# A nanobody against spore coat protein I

The binder covers a mostly helical patch of spore coat protein I from Clostridium botulinum CFSAN001627, where exposed aromatic rings lie beside polar and charged side chains. Every structure and outcome here is computed, not measured.

Target sequence: MDNNDIWVIDFDKCKYDYCALDISYCLRRLLRRDGTKWNVELTINFLNQYEKYNTLTIDDYKYILSYLAFPQKYWKISRDYYANISKCNKKAFMSLIEKAVVQHEDQLTFARKFTEYIEFKFGVKL

Starting nanobody (VHH): QVQLQESGGGLVQAGGSLRLSCAASGNTEGIILMGWYRQAPGKERELVASIESSGTINYADSVKGRFTISRDNAKNTVYLQMNSLKPEDTAVYYCAALKFEYDGSNPPSSRLKTYWGQGTQVTVSS

Backbone model:
Amino acid sequence: MDNNDIWVIDFDKCKYDYCALDISYCLRRLLRRDGTKWNVELTINFLNQYEKYNTLTIDDYKYILSYLAFPQKYWKISRDYYANISKCNKKAFMSLIEKAVVQHEDQLTFARKFTEYIEFKFGVKL
Amino acid sequence: QVQLQESGGGLVQAGGSLRLSCAASGNTEGIILMGWYRQAPGKERELVASIESSGTINYADSVKGRFTISRDNAKNTVYLQMNSLKPEDTAVYYCAALKFEYDGSNPPSSRLKTYWGQGTQVTVSS
């Protein structure tokens, strides 16, 4: 089984940020696809399969949650607005923000459910 | 609906052992995690041990090396073997399960739901 191909040379040098970041990046791409719609089961199943071969700590789970809950669409829109402020149409910017808010609801629901899972799994309150 | 039935509690002297069992019945498909929590008088409920359907196990630091959680998948039953019991282990022990449930919508929407048993008393005398 080749889930190890992803981490072969760097495992003894794999830091928390590297492993959790790669997982988070992969999960975010999957969760933004139309067919998945931020499905929390997909995320938990993915992590359960990963954990058959690699231990994930509560800190790894916190990192993954934080990364996936981060409003990247808002950040990107804000960055582009300030980078081109002299060319920015305020109505167009607000329209993009409003669209991002609508799409954000699935992400918020995901974050709530994933938080409940982590809290139950580790016996903590986040 | 899932019903959780604990058994195996009782009174035991310090240094003794008990084995708790928790049988899950009803609609058990979709259970992703089962575990044991405990609550001593005047204290908050705390994780003792959890086991995922994948086999991943977590223990509270206070019980590591003394308690062992295991699962019989054919019977939907989890066990907690408690060795080297201390008076501090006196509590009501609750079985808990975390389950995905679908609401029948299109596209499917799932909920994470927690089920709790009624609890079984464990008393460790000095």

Numbering runs sequentially along each chain, not by an antibody scheme. The patch spans target residues 40–52 and 113–123. The binder's CDR2 lies over N48 and K121, its CDR3 reaches from E41 to F120, and CDR1 and the framework add contacts around F120. Each trial makes substitutions in the parent, the best design so far.

## 1. I32->P + E52->K + T56->V

With I32->P + E52->K + T56->V, the binder is predicted to bind far more weakly than the parent. No reliable binding mode emerges. In the parent, I32 in CDR1 rests against target I44 and Y117. In CDR2, E52 hydrogen-bonds to target N48 and Y117 and pairs with K121, while T56 only grazes the target. Charge reversal beside K121 or a proline-constrained loop could be responsible, but the effects cannot be separated.

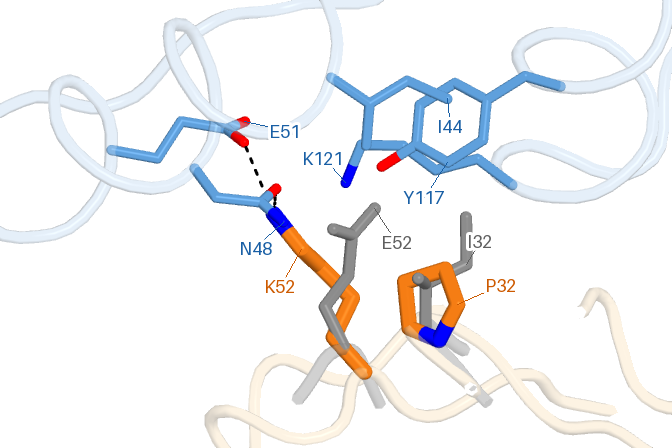
E52->K and I32->P near target I44, N48, Y117 and K121, with old side chains gray, new ones orange and target residues blue. The close-ups each come from a single predicted structure, whose polar contacts are dashed; only those that persist from model to model count as bonds in the text.

## 2. S54->A

S54->A is predicted to preserve affinity. Alanine keeps this CDR2 position against target N48, suggesting that the serine hydroxyl contributes little here. The parent stays.

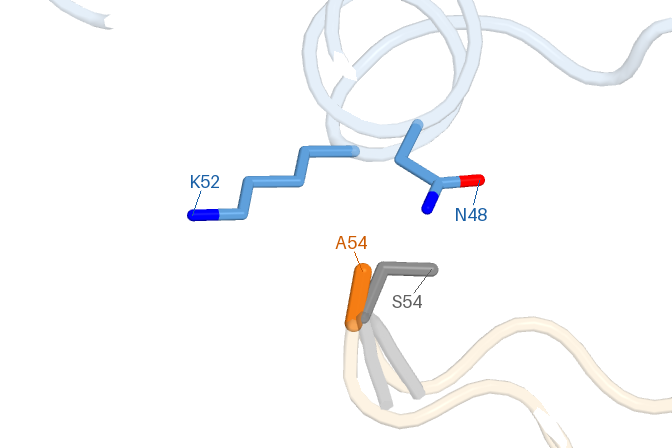
S54->A near target N48 and K52.

## 3. S54->E

Given S54->E, the variant is expected to roughly equal the parent in binding. Glutamate retains the contact with target N48 and adds a salt bridge to K52, while binder Y37 gains contact with target G123. An exposed ion pair may barely repay the water it displaces. Serine stays.

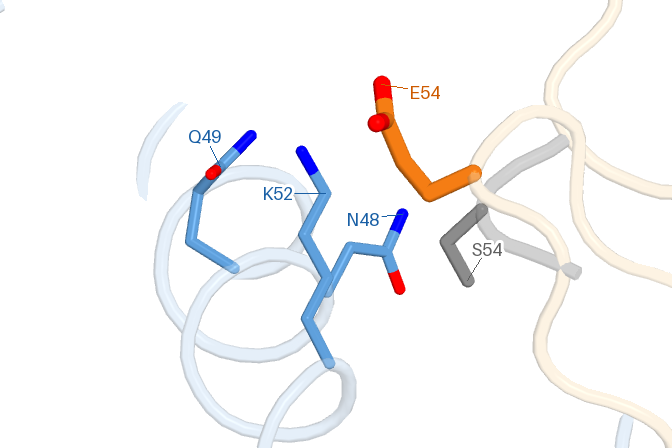
S54->E near target N48, Q49 and K52.

## 4. E52->W

The E52->W binder is predicted to bind far more weakly, and cannot be placed with confidence. The large indole probably fits poorly where glutamate sits among target N48, Y117 and K121.

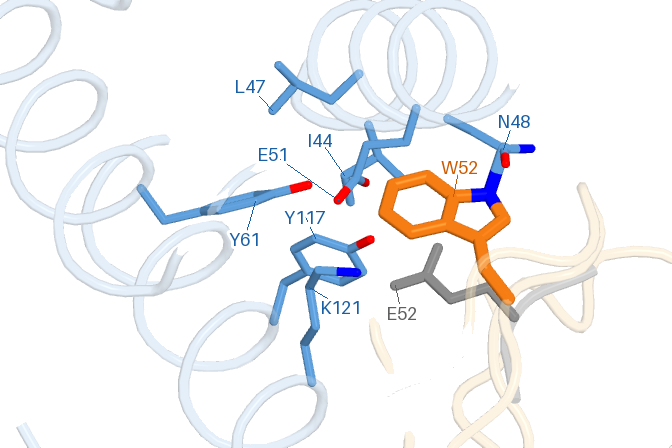
E52->W among target N48, E51, Y117 and K121.

## 5. L98->W

L98->W is predicted to reduce affinity. Leucine in CDR3 nestles against the rings of target Y117 and F120, whereas the tryptophan variant has no dependable modelled position. Both side chains are hydrophobic, so shape is the likely problem.

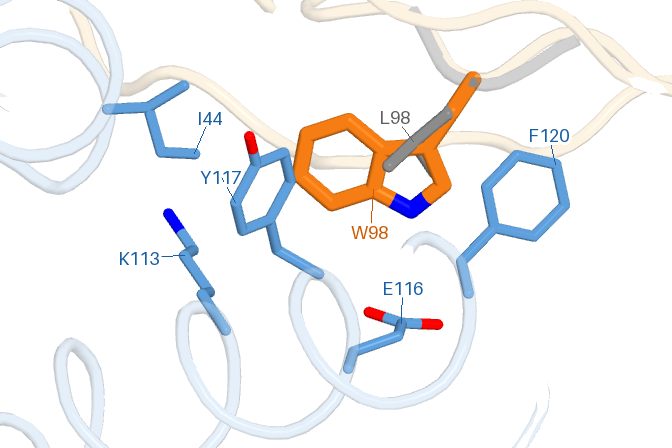
L98->W beside target Y117 and F120.

## 6. S50->P + N58->R + L98->P

Given S50->P + N58->R + L98->P, the variant is expected to fall far short of the parent in binding. Its placement is uncertain. Binder S50 and N58 normally hydrogen-bond to the backbone of target K121, and N58 also touches F122. Proline cannot donate such a bond, arginine brings positive charge near a lysine, and the leucine against the aromatic rings is gone. Any of these could contribute.

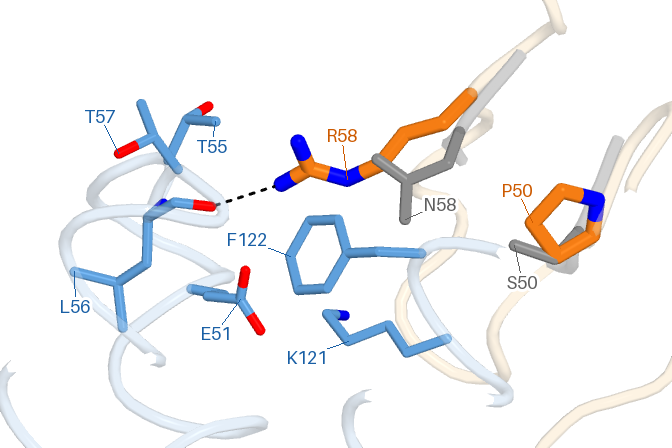
N58->R and S50->P near target E51, K121 and F122.

## 7. T56->I

The T56->I binder is predicted to bind more strongly than the parent. Threonine only brushes target E51 and K121, but isoleucine settles against N48 and E51. Its extra hydrocarbon plausibly covers more of these side chains, outweighing the loss of binder E52's hydrogen bond to N48. This variant becomes the parent.

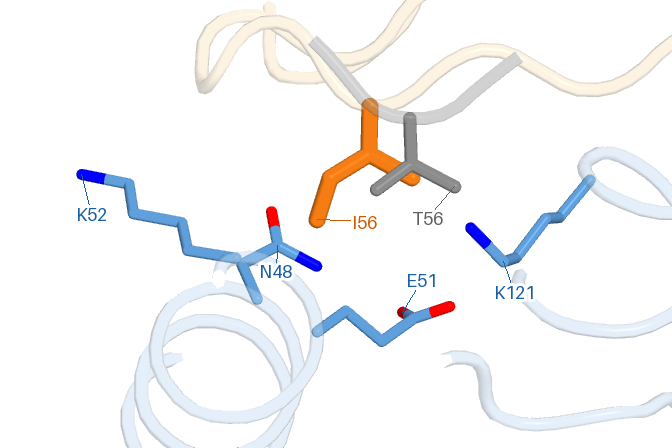
T56->I near target N48, E51, K52 and K121.

## 8. I32->S + L98->H + F100->H

I32->S + L98->H + F100->H is predicted to reduce affinity sharply, leaving no trustworthy model of the complex. The original residues, including F100 in CDR3, together cover target V40, E41, I44, Y117 and F120. Making all three more polar probably weakens that hydrophobic cover, though no single substitution can be blamed.

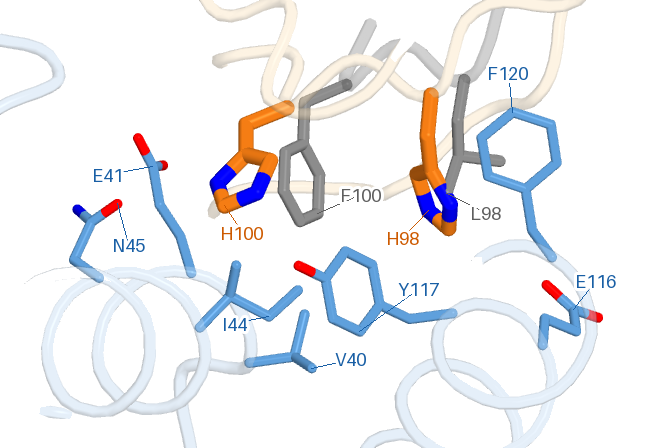
F100->H and L98->H near target V40, I44, Y117 and F120.

## 9. I56->A

Given I56->A, the variant is expected to bind less well than the parent. Alanine touches target E51 but no longer reaches N48. Binder S54 also loses a hydrogen bond to N48, and binder E52 sits close to the like-charged E51. This supports a need for side-chain reach at position 56.

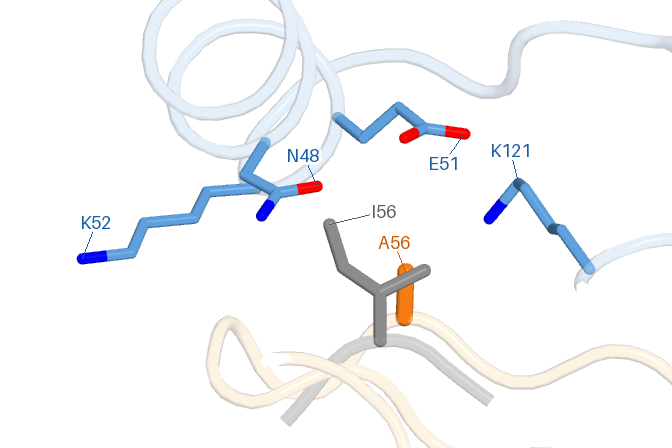
I56->A near target N48 and E51.

## 10. S110->W

With S110->W, predicted binding is weaker. This CDR3 position keeps its backbone hydrogen bond to target K113, but the ring adds no contact, and binder Y102 loses its hydrogen bond to target E41. The bulk may disturb the loop, although the contacts do not settle the cause.

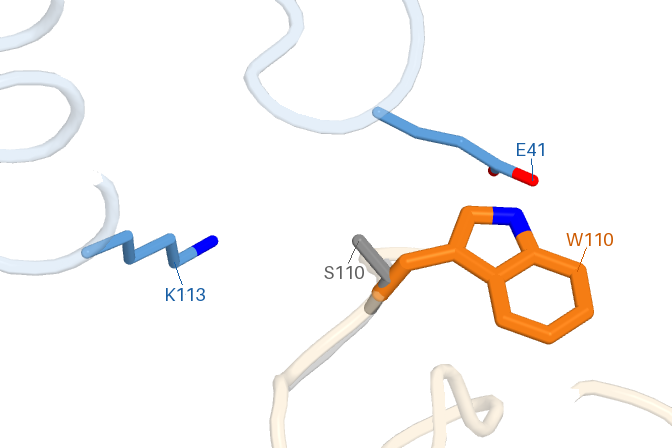
S110->W with target E41 and K113.

## 11. L98->I

L98->I is predicted to lower affinity. Isoleucine retains contact with target F120 but loses Y117. Binder N58 also loses its bond to the target K121 backbone, while binder E52 regains one to N48. As with tryptophan, shape appears decisive: branching nearer the backbone seems to stop the side chain from spanning both rings.

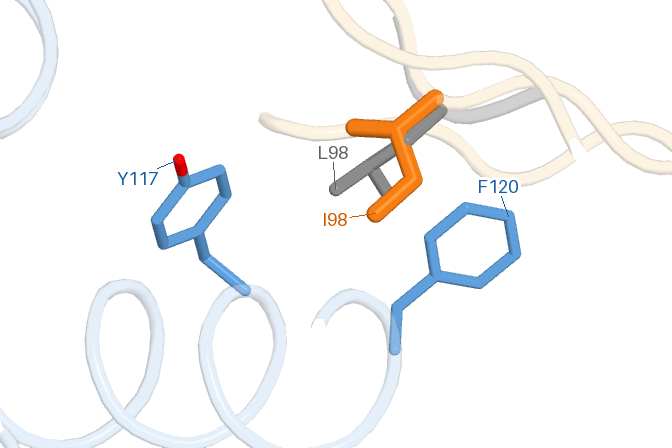
L98->I against target Y117 and F120.

## 12. Y102->E

Given Y102->E, the variant is expected to bind about as well as the parent. Tyrosine in CDR3 hydrogen-bonds to target E41, whereas glutamate makes no lasting contact. That bond therefore looks dispensable. The parent keeps tyrosine.

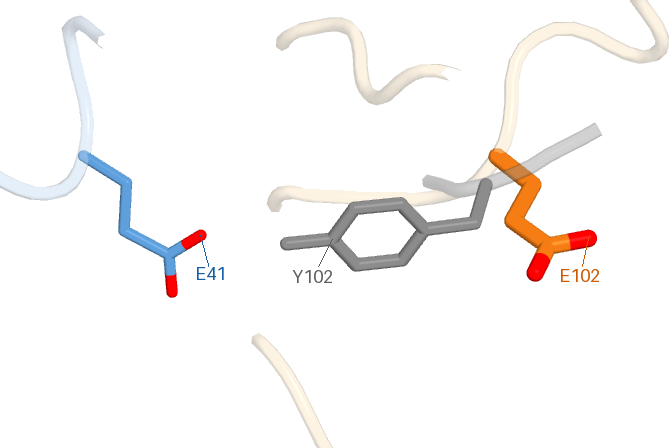
Y102->E near target E41.

## 13. E52->M + S54->Y + F100->L

With E52->M + S54->Y + F100->L, the binder is predicted to bind far more weakly. No convincing arrangement emerges. Methionine cannot reproduce glutamate's polar bonds to target Y117 and K121, tyrosine adds bulk beside N48, and leucine offers less surface to V40, E41 and I44. Their individual costs are unknown.

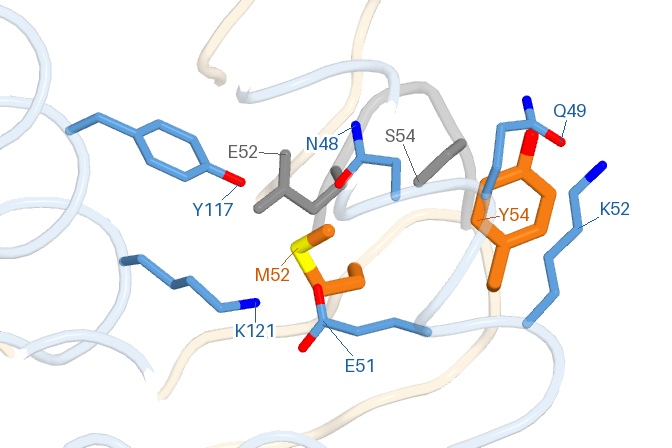
E52->M and S54->Y near target N48, Y117 and K121.

## 14. L33->A + S53->R

L33->A + S53->R is predicted to enhance affinity. In CDR2, arginine forms a salt bridge with target E41, where serine had no steady contact. In CDR1, alanine keeps leucine's contact with target F120 but gives up Y117 and K121.

The wider interface shifts too. Binder E52 regains its bond to target N48 but lies near E51, and binder S110 adds a hydrogen bond to target K113. Binder I32 pulls away from I44 and Y117, and Y37 loses its packing against F120. The salt bridge is an appealing explanation, but neither substitution is tested alone. Both carry forward.

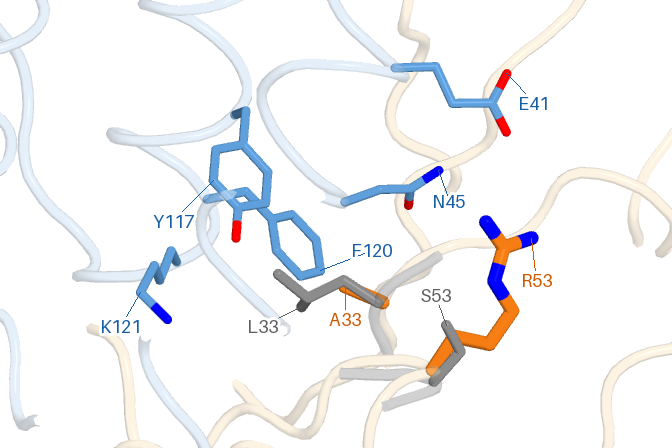
L33->A and S53->R near target E41, Y117, F120 and K121.

## 15. G35->F + K113->Y

Given G35->F + K113->Y, the variant is expected to fall well below the parent in binding. The model cannot place it reliably. Binder G35, at the end of CDR1, just skims target F120, so a phenyl ring there may collide with it. Binder K113 has no steady target contact, but replacing it could also alter CDR3.

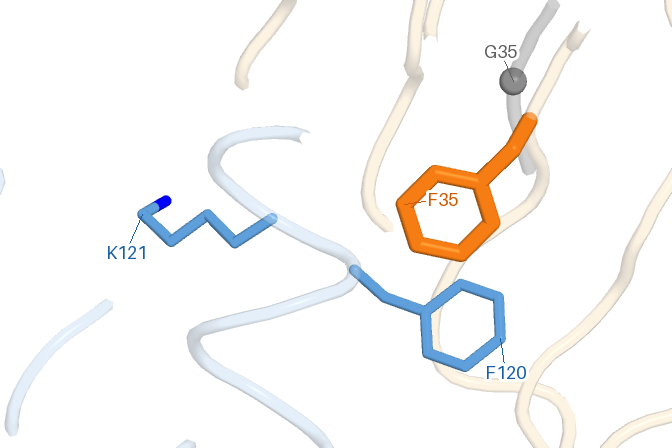
G35->F beside target F120 and K121.

## 16. N106->D

The N106->D binder is predicted to bind as strongly as the parent. Neither residue engages the target from this CDR3 position, consistent with the added charge having little effect. Asparagine stays.

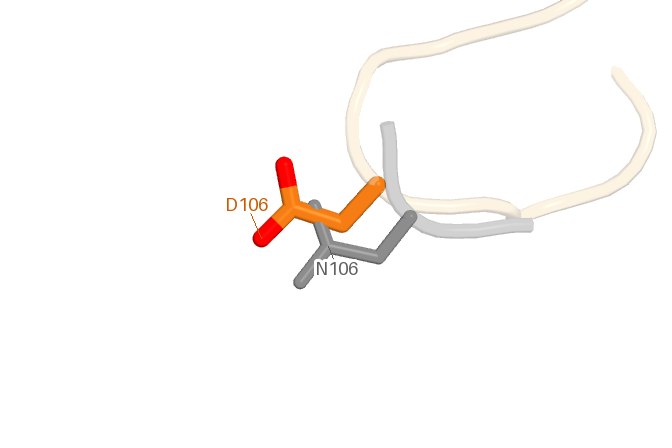
N106->D, with no target residue close enough to draw.

## 17. I32->L + S54->G + F100->I

I32->L + S54->G + F100->I is predicted to improve affinity. L32 contacts target E41, where isoleucine only grazed I44 and Y117. G54 hydrogen-bonds to target N48 through its backbone, replacing serine's bond and packing. I100 keeps phenylalanine's contact with E41 but loses V40.

Binder R53 and Y102 gain hydrogen bonds to target N45 and E41 respectively, and binder E52 closes against N48, while Y37 loses touch with G123. Smaller side chains may let the loops seat better, but the credit belongs to the set. All three enter the parent.

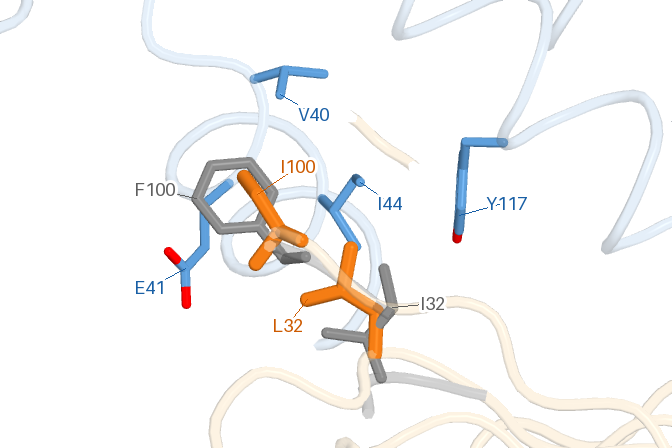
F100->I and I32->L near target V40, E41, I44 and Y117.

## 18. G30->N + E52->T + N106->D

Given G30->N + E52->T + N106->D, the variant is expected to match the parent in binding. N30 in CDR1 lightly touches target E41, and D106 stays clear. T52 keeps a hydrogen bond to target N48 but gives up Y117 and the K121 salt bridge, while escaping repulsion from E51. Binder S50 gains packing against K121, and L32 loses E41. In this setting the salt bridge appears replaceable, so the earlier losses at position 52 may owe more to size or positive charge. The parent stays.

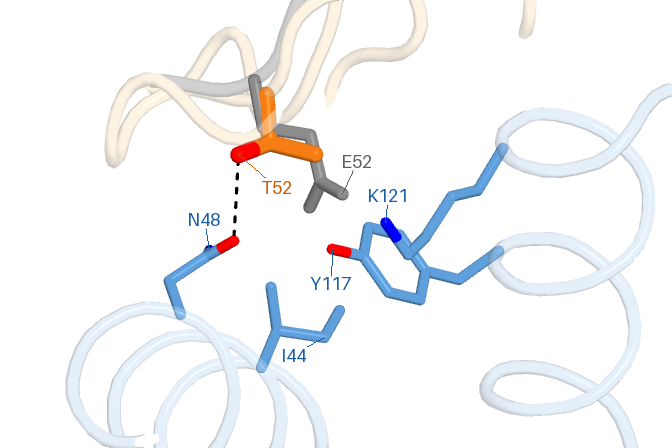
E52->T among target I44, N48, Y117 and K121.

## What this target wants from a binder

The best design comes from trial 17 and carries I32->L + L33->A + S53->R + S54->G + T56->I + F100->I. It is predicted to bind far more strongly than the starting nanobody, with a confidently modelled interface.

Final sequence: QVQLQESGGGLVQAGGSLRLSCAASGNTEGILAMGWYRQAPGKERELVASIERGGIINYADSVKGRFTISRDNAKNTVYLQMNSLKPEDTAVYYCAALKIEYDGSNPPSSRLKTYWGQGTQVTVSS

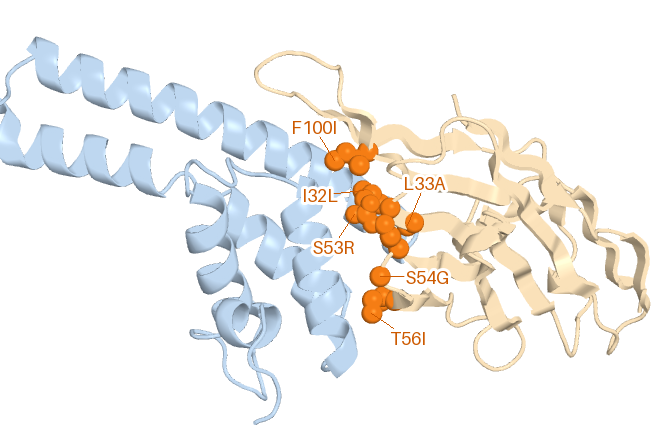
The final complex, with the target pale blue, the binder pale orange and side chains that differ from the start as orange spheres.

The predictions favor a fitted hydrophobic surface around target Y117 and F120. Binder position 98 prefers leucine, which spans both rings, with A33, A96, L112 and T114 alongside. Binder Y37, S50 and N58 hydrogen-bond to the target backbone at F120 and K121 and look worth keeping, though none is tested alone.

On the other helix, the clearest predicted gain is isoleucine at binder position 56, covering target N48, E51 and K52. Position 52 suits glutamate or, in one combination, threonine, both able to bond to N48. Arginine at 53 facing target E41 and N45, glycine at 54, and aliphatic residues at 32 and 100 are favored as parts of combinations. Positions 54, 102 and 106 tolerate acidic residues without benefit.

The predictions disfavor tryptophan at binder positions 52, 98 and 110, isoleucine at 98 and alanine at 56. Combinations that put proline into the interface, a ring at 35, or polar residues across 32, 98 and 100 also fare poorly.